# A nanobody against a Phycicoccus Fur family regulator

The site on this Fur family ferric uptake transcriptional regulator from Phycicoccus posed a problem of mixed chemistry. Acidic side chains and exposed backbone lay among hydrophobic patches, with an arginine close by. A binder had to cover the greasy surface while replacing the water around the polar groups. All structures and binding outcomes here were computed, and none was measured.

Target sequence, possibly one domain of the protein: MNPAVGYLTHLADQEGVTPIHNHEPSFWLRARLVDLHSRWNTGRMLTCRHVLTQPGGVFITALWLPEVMVCTSCAVDALRLPAAADLTCDRCSAPDPKTRAVAVDEQGVIVTFGLCPDCYRREMPA

Starting nanobody: QVQLQESGGGLVQAGGSLRLSCAASGRIDDSYTMGWFRQAPGKEREFVATIRLSSGKTYYTDSVKGRFTISRDNAKNTVYLQMNSLKPDDTAVYYCAARRGRGFFIRSIDYYDYWGQGTQVTVSS

A model of the two together, with the target as the first chain:
């Protein structure tokens, strides 16, 4: 059982984070996930202590802070953005007040990022 | 630069209703999420309800679902909490909260930047 899938459902139902269920990620997202995997394979990231003590837990990283991976309890503080950056699309870098939080499950790690409406449409399957 | 002022608290019998208001001064637009938290004596402040202004989508803690409704009035820059079927366990100081952002971890007190001073709700048995 992949507990990250259950947590993604929780984020959708309870936290207002939109899941992207994508079995064929866009070129942009694939490149971002490749970059994340490179960091994970080399161990060049900062973690909370719970990552070491809870090896079967749910872990979260963000495309705006890819060098950090934390457990769900540490995520609010560790991944917090200043308000202006929080409304900047992670795909196109443009500010947009309708930027929404989205997330994917990448091999048991929740990867969250923000998308403006135009970029959200580009990341959703047709 | 956002200031929040709660009103509408008071004493009510169990089973009764109250409507809380949160008036925002300063500029509030659709990029904000606004919500209500409450703190009973000796307990930590807890999430009650939130509304994302861009979509109108609402979120509630389980113990208030079906009894409380969060809503907004754009013309008055105001968010409301309609509280029905009140129970003694709902007794608390209710705080209005707001943040400008994409809405990640909206149930956490640490997500919100702006807070009101609180309004007391007391539900007698």
């Amino acid at each position: 059982m992949n507990p990250a899938v259950g947590y993604l459902t929780h984020l959708a139902d309870q936290e207002g984070v939109t899941p992207i269920h994508n079995h064929e990620p866009s070129f942009w997202l694939r490149a971002r996930l490749v970059d994340l995997h490179s960091r994970w394979n080399t161990g060049r990231m900062l973690t909370c202590r719970h990552v070491l003590t809870q090896p079967g837990g749910v872990f979260i990283t963000a495309l705006w802070l890819p060098e950090v991976m934390v457990c769900t309890s540490c995520a609010v503080d560790a991944l917090r953005l200043p308000a202006a950056a929080d409304l900047t699309c992670d795909r196109c870098s443009a500010p947009d007040p309708k930027t929404r939080a989205v997330a994917v499950d990448e091999q048991g790690v929740i990867v969250t990022f923000g998308l403006c409406p135009d970029c959200y449409r580009r990341e959703m399957p047709a | 630069q956002v200031q929040l002022q709660e009103s509408g608290g008071g004493l009510v019998q169990a089973g009764g209703s109250l409507r809380l208001s949160c008036a925002a001064s300063g500029r509030i637009d659709d990029s904000y999420t606004m919500g209500w938290f409450r703190q009973a004596p000796g307990k930590e402040r807890e999430f009650v309800a939130t509304i994302r202004l861009s979509s109108g989508k609402t979120y509630y803690t389980d113990s208030v679902k079906g009894r409380f409704t969060i809503s907004r009035d754009n013309a008055k820059n105001t968010v409301y909490l309609q509280m029905n079927s009140l129970k003694p366990d709902d007794t608390a100081v209710y705080y209005c909260a707001a943040r400008r952002g994409r809405g990640f971890f909206i149930r956490s007190i640490d997500y919100y930047d702006y807070w009101g001073q609180g309004t007391q709700v007391t539900v007698s048995s």

Numbering runs sequentially along each chain, without an antibody scheme. Every mutation was in the binder and was compared with the parent sequence, the best design up to that point.

## CDR3 and the CDR2 edge

In round 1, with Gly101Glu and Phe104Tyr in CDR3, the binder was predicted to grip the target far worse. Gly101 had grazed target Asp86 and Leu87, while Phe104 had rested on target Leu79 and Thr112. The variant had no reliable bound structure. A carboxylate near target Asp86 or a hydroxyl against hydrophobic surface could each have been responsible.

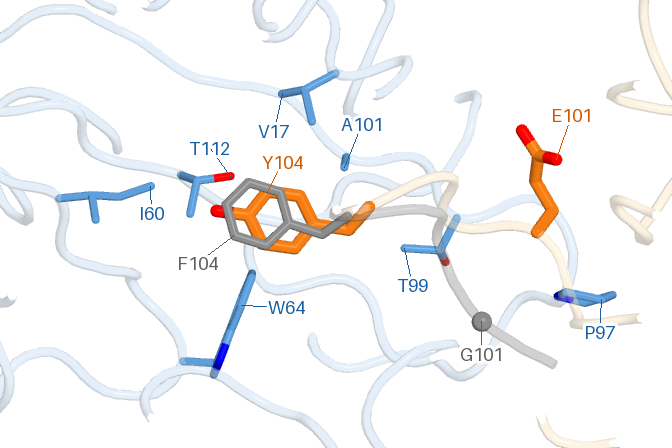
Gly101Glu and Phe104Tyr near target Trp64, Thr99 and Thr112, with old side chains in gray, new ones in orange and target residues in blue. Each close-up shows one of several predicted models, with close polar atoms joined by dashes; the discussion ignores those that don't recur across predictions.

When round 2 introduced Ser108Ile, the predicted result was severe impairment. This CDR3 serine had sat against target Val76, and with isoleucine the binder could not be placed confidently. The likely explanation was too little room for a branched side chain, even beside a hydrophobic partner.

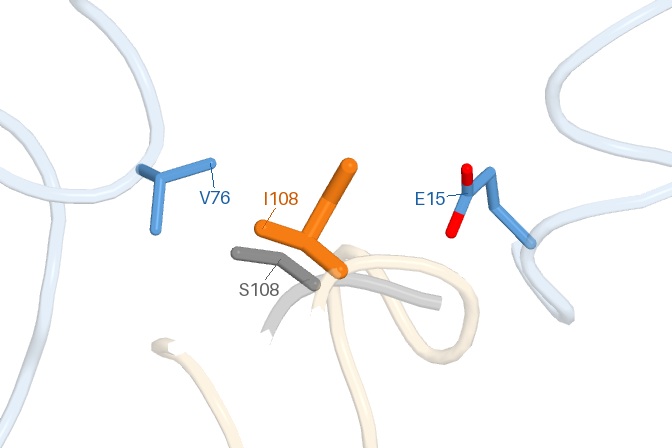
Ser108Ile beside target Glu15 and Val76.

Round 3 tested Tyr59Phe in CDR2, and the predicted verdict was neutral. Tyrosine had lain on target Gln14 and Gly16. Phenylalanine kept both and also touched Asp13 and Glu15, suggesting that the hydroxyl added little.

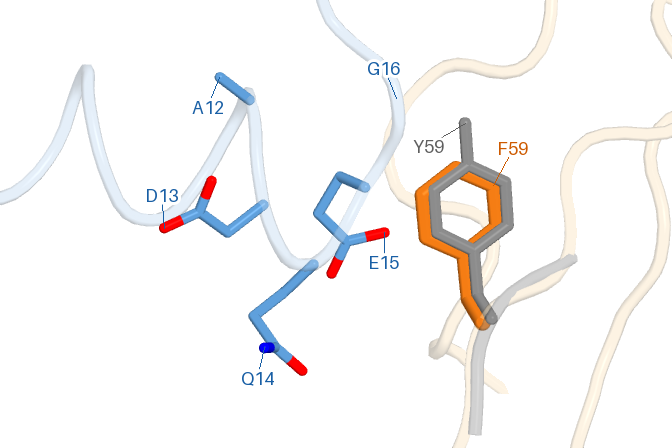
Tyr59Phe along target Ala12 to Gly16.

With Arg100Asp and Arg102Gly in round 4, modelled binding was far worse. The binder's Arg100 had leaned on target Leu87. Its Arg102 had formed salt bridges to target Asp86 and Asp90, hydrogen-bonded to the backbone of Ala85, Asp86 and Thr88, and lain against Trp64 and its neighbours. No dependable pose remained. Removing that network while adding negative charge near an acidic pocket was a plausible cause, though the mutations were not separated.

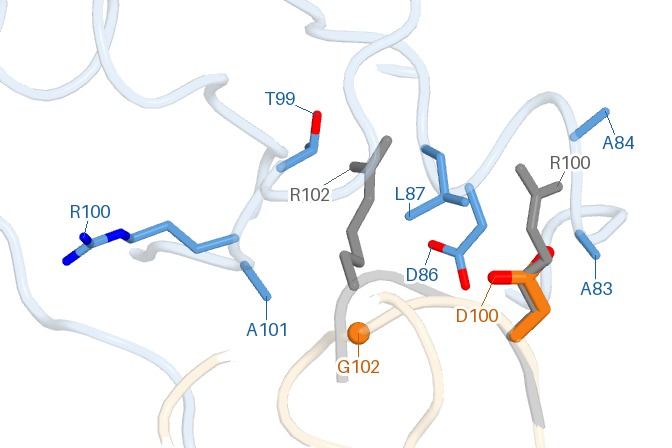
Arg100Asp and Arg102Gly, laid onto the parent's pose, near target Asp86, Leu87 and Thr99.

When Tyr59Trp and Asp110Ser were introduced in round 5, predicted binding improved. Tryptophan covered the same target residues as tyrosine, Gln14 and Gly16. In CDR3, Ser110 kept the backbone hydrogen bond to target Arg80, added contact with Val76 and hydrogen-bonded to Asp77. A neutral hydroxyl probably suited that acidic neighbour better than a carboxylate, but neither mutation could take sole credit. Both entered the parent sequence.

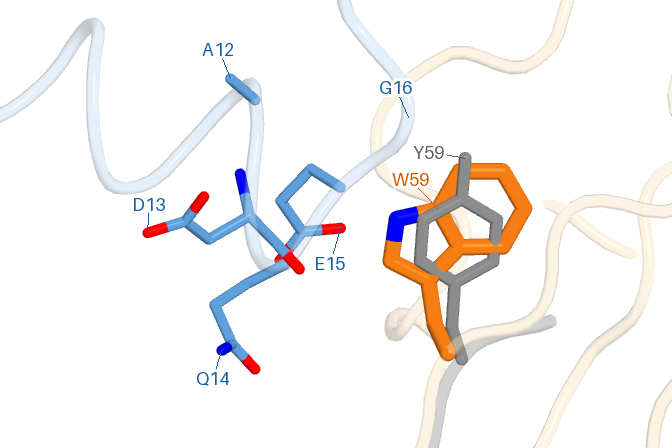
Tyr59Trp beside target Ala12, Gln14 and Gly16.

## The acidic pocket and the surface beside it

Round 6 tested Arg102Pro, and the predicted verdict was a heavy loss. Arginine had bridged target Asp86 and Asp90 and also made a main-chain hydrogen bond with target Ala101. The proline variant found no convincing pose, consistent with losing the charge and hydrogen-bond donors while stiffening the loop.

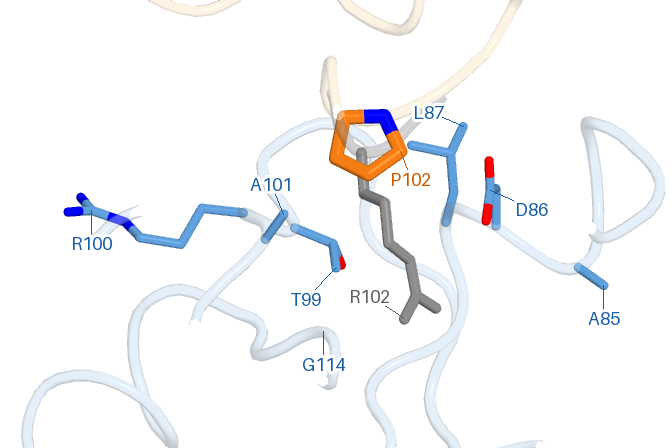
Arg102Pro near target Asp86, Thr99 and Ala101.

With Phe104Leu and Tyr111Arg in round 7, the expected grip was far weaker. Phe104 had touched target Val17, Trp64, Leu79 and Thr112, whereas leucine reached only Trp64 and Ala101. Tyr111 had made a backbone hydrogen bond to target Arg80. Arg111 instead touched Val76 and paired with Asp86, close to Arg80's like charge. The binder's Arg99 also lost its bond to the backbone of target Leu81. Repulsion and poorer packing may both have contributed.

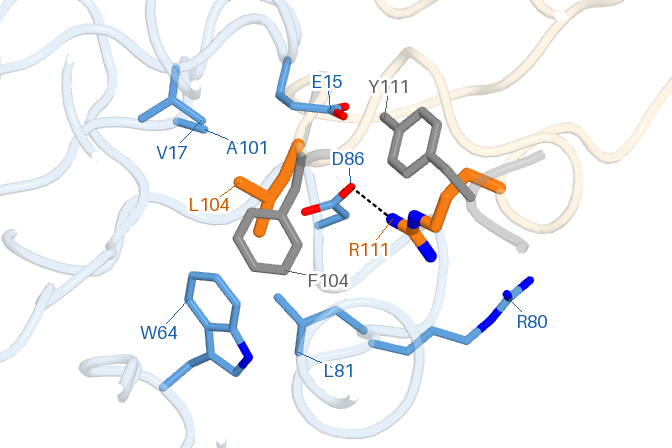
Phe104Leu and Tyr111Arg near target Trp64, Arg80 and Asp86.

When round 8 introduced Trp59Tyr and Phe104Leu, the prediction was essentially unchanged. Tyr59 kept target Gly16 but lost Gln14, Leu104 retained only target Trp64, and Ser110 lost its bond to target Asp77. These contacts therefore seemed dispensable here, and leucine alone seemed unlikely to explain round 7.

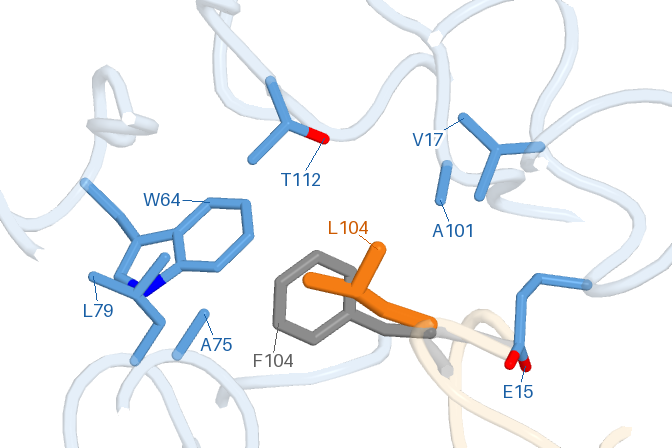
Phe104Leu near target Val17, Trp64 and Leu79.

## The Arg80 flank and the Glu15 edge

Round 9 tested Asp113Tyr in CDR3, and the predicted verdict was a loss. A salt bridge to target Arg80 gave way to a ring resting on Ala83. Contact with so small a side chain apparently could not replace the charge pair.

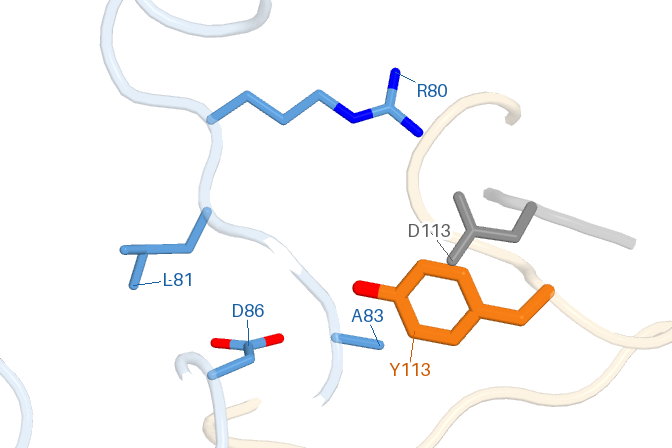
Asp113Tyr near target Arg80 and Ala83.

With Ile106Leu and Asp113Leu in round 10, the binder was predicted to hold far less well. Leu106 preserved the packing and backbone hydrogen bonding to target Glu15, and added a main-chain bond there and contact with Gly16. Leu113 gave up the bridge to target Arg80 and only brushed Ala83. The missing bridge echoed round 9, although position 106 may have shared the cost.

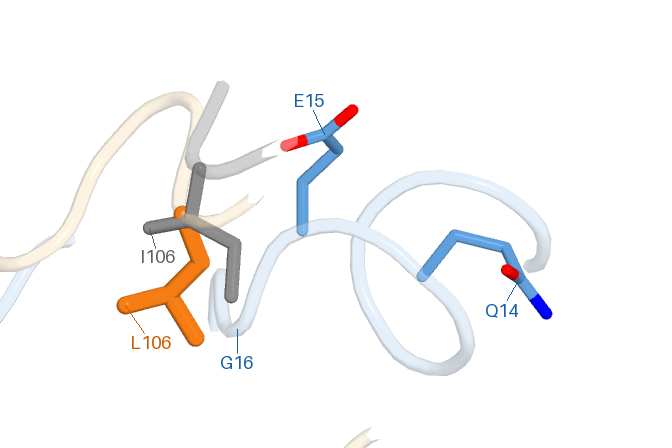
Ile106Leu beside target Gln14, Glu15 and Gly16.

When Phe105Leu and Arg107His were introduced in round 11, modelled binding was impaired. Leu105 still touched target Glu15, Ala75 and Val76 but fell short of Leu11 and Ile60, which phenylalanine had reached. His107 kept its contacts with target Glu15 but lost arginine's packing and hydrogen bond with Gln14. Either shorter side chain could have been responsible.

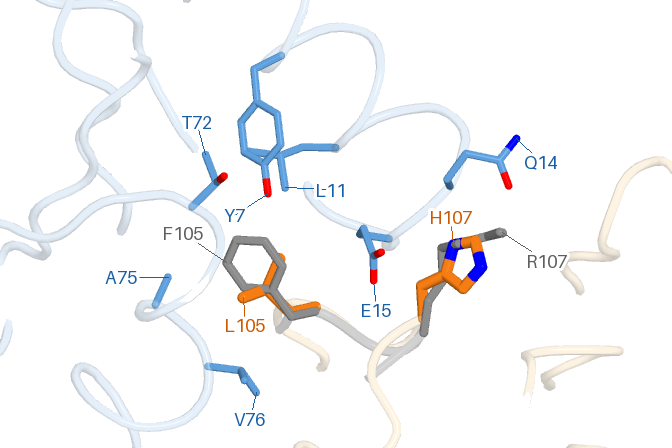
Phe105Leu and Arg107His near target Leu11, Gln14, Glu15 and Val76.

Round 12 tested Lys57Arg and Ile106Leu, and the predicted verdict was a loss. In CDR2, lysine had skimmed target Ala12, and arginine skimmed Gly16 as well. Leu106 matched isoleucine's contacts with target Glu15, while Phe104 slipped off target Leu79. These small shifts did not clearly explain the outcome.

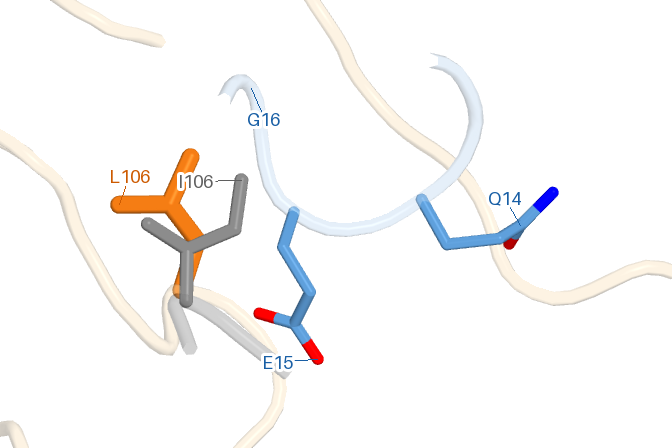
Ile106Leu against target Gln14 to Gly16.

## CDR3 from the pocket to the Val76 helix

With Arg102Lys in round 13, the computed grip was far worse. The pocket network around target Asp86 and Asp90 gave way to an uncertain pose even though the charge was kept. Lysine's compact amine probably could not serve several acceptors at once as arginine's broad guanidinium did.

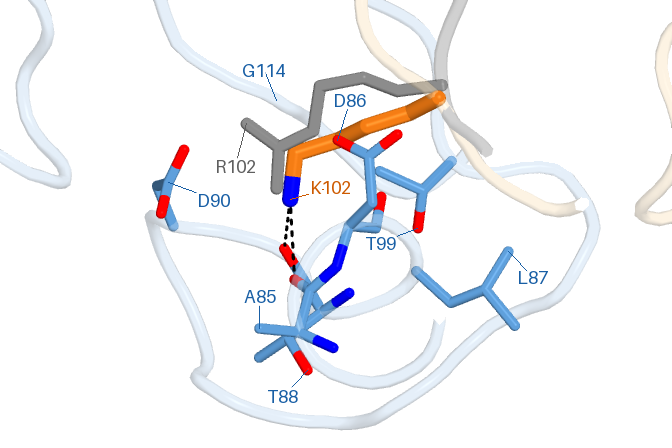
Arg102Lys near target Ala85, Asp86, Thr88 and Asp90.

When round 14 introduced Phe104Gly, predicted binding improved. The ring's packing on target Val17, Trp64, Leu79 and Thr112 disappeared, and glycine made only glancing contacts. However, the binder's Phe105 traded packing on target Glu15 for a main-chain hydrogen bond to it, and its Arg100 reached target Ala83. Less bulk or more backbone freedom may have let the loop settle. Gly104 joined the parent sequence.

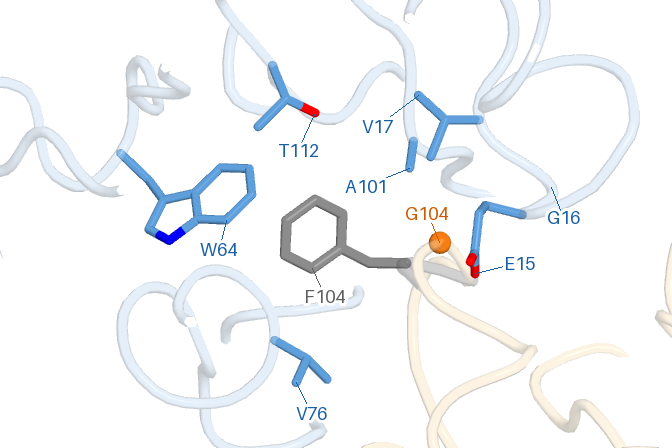
Phe104Gly near target Glu15, Val17 and Trp64.

Round 15 tested Arg100Tyr and Gly101Ala, and the predicted verdict was a large loss. The binder's Arg100 had lain on target Ala83 and Leu87, with Gly101 just touching Asp86 and Leu87. The variant could not be positioned reliably. As in round 1, a side chain at 101 may have hindered the approach to the pocket, but neither mutation was isolated.

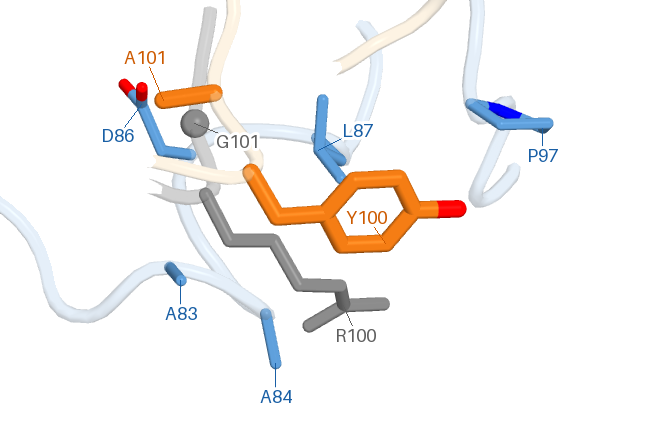
Arg100Tyr and Gly101Ala near target Ala83, Asp86 and Leu87.

With Leu53Trp and Tyr111Arg in round 16, the binder was predicted to grip better. Position 53, in CDR2, made no lasting target contact before or after. Arg111 replaced the backbone hydrogen bond to target Arg80 with a bond to Val76's backbone and packed against both residues, despite the like charge. The binder's Arg99 released target Leu81 and Asp86, while its Asp30 and Arg52 gained target Lys98 and Pro97, respectively. Arg111 sat differently than in round 7, perhaps because of Gly104 or Trp53. Both mutations were carried forward, their separate effects unknown.

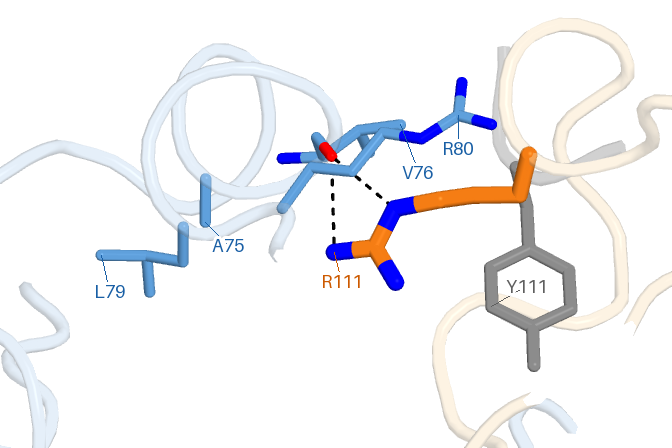
Tyr111Arg beside target Val76, Leu79 and Arg80.

When Gly104Leu and Arg111Tyr were introduced in round 17, the forecast was severe impairment. Leu104 pressed on target Trp64 and Ala101, and Tyr111 returned to the backbone bond with target Arg80, giving up Val76. The binder's Arg99 recovered its contacts, but Phe105 lost its main-chain bond to target Glu15. The result fitted the idea that Gly104 and Arg111 worked together, without proving it.

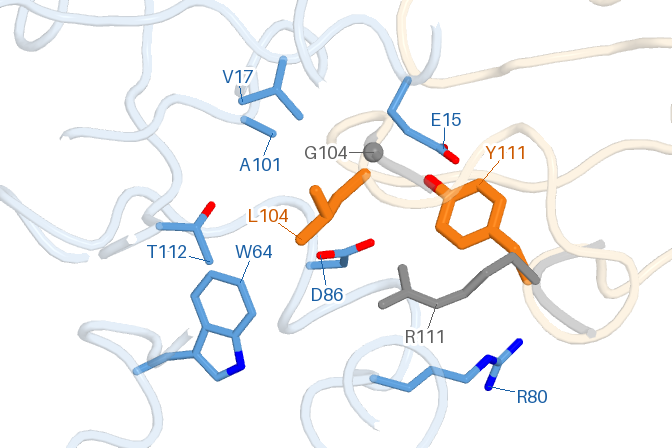
Gly104Leu and Arg111Tyr near target Trp64, Arg80 and Ala101.

Round 18 tested Phe105Lys, and the predicted verdict was a steep loss. Phenylalanine had covered target Ala75 and Val76, and the lysine variant had no trustworthy pose. A charged amine was probably a poor match for that hydrophobic patch.

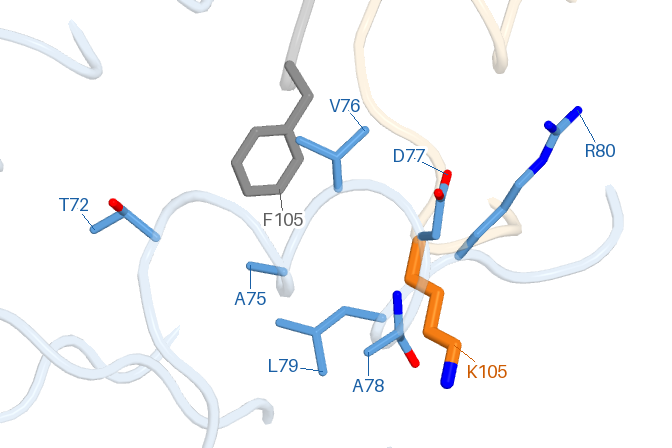
Phe105Lys, laid onto the parent's pose, near target Thr72, Ala75 and Val76.

## What the target wants

The best design came from round 16 and carried Leu53Trp, Tyr59Trp, Phe104Gly, Asp110Ser and Tyr111Arg. Its predicted binding was far better than the start's, with a confidently modelled interface.

Final nanobody: QVQLQESGGGLVQAGGSLRLSCAASGRIDDSYTMGWFRQAPGKEREFVATIRWSSGKTWYTDSVKGRFTISRDNAKNTVYLQMNSLKPDDTAVYYCAARRGRGGFIRSISRYDYWGQGTQVTVSS

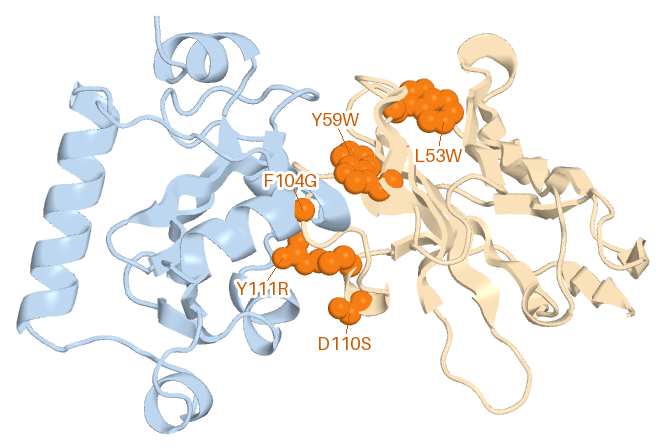
The final complex, with the target pale blue, the binder pale orange and side chains that differ from the start as orange spheres.

The predictions favored arginine at binder position 102, reaching into the target's Asp86 and Asp90 pocket. They also favored Phe105 on target Ala75 and Val76, a small Ser108 beside Val76, and Asp113 opposite target Arg80. Glycine was preferred at 104 despite making less contact.

Evidence from paired mutations was less direct. It supported keeping the binder's Arg100 and Gly101 near the pocket, Ile106 and Arg107 along target Gln14 and Glu15, and Ser110 beside target Asp77. Arg111 was favored only alongside Gly104 and Trp53. Position 59 accepted each aromatic ring tried.

The predictions argued against replacing Arg102, even with lysine, and against positive charge at 105, bulk at 108 or losing the acid at 113.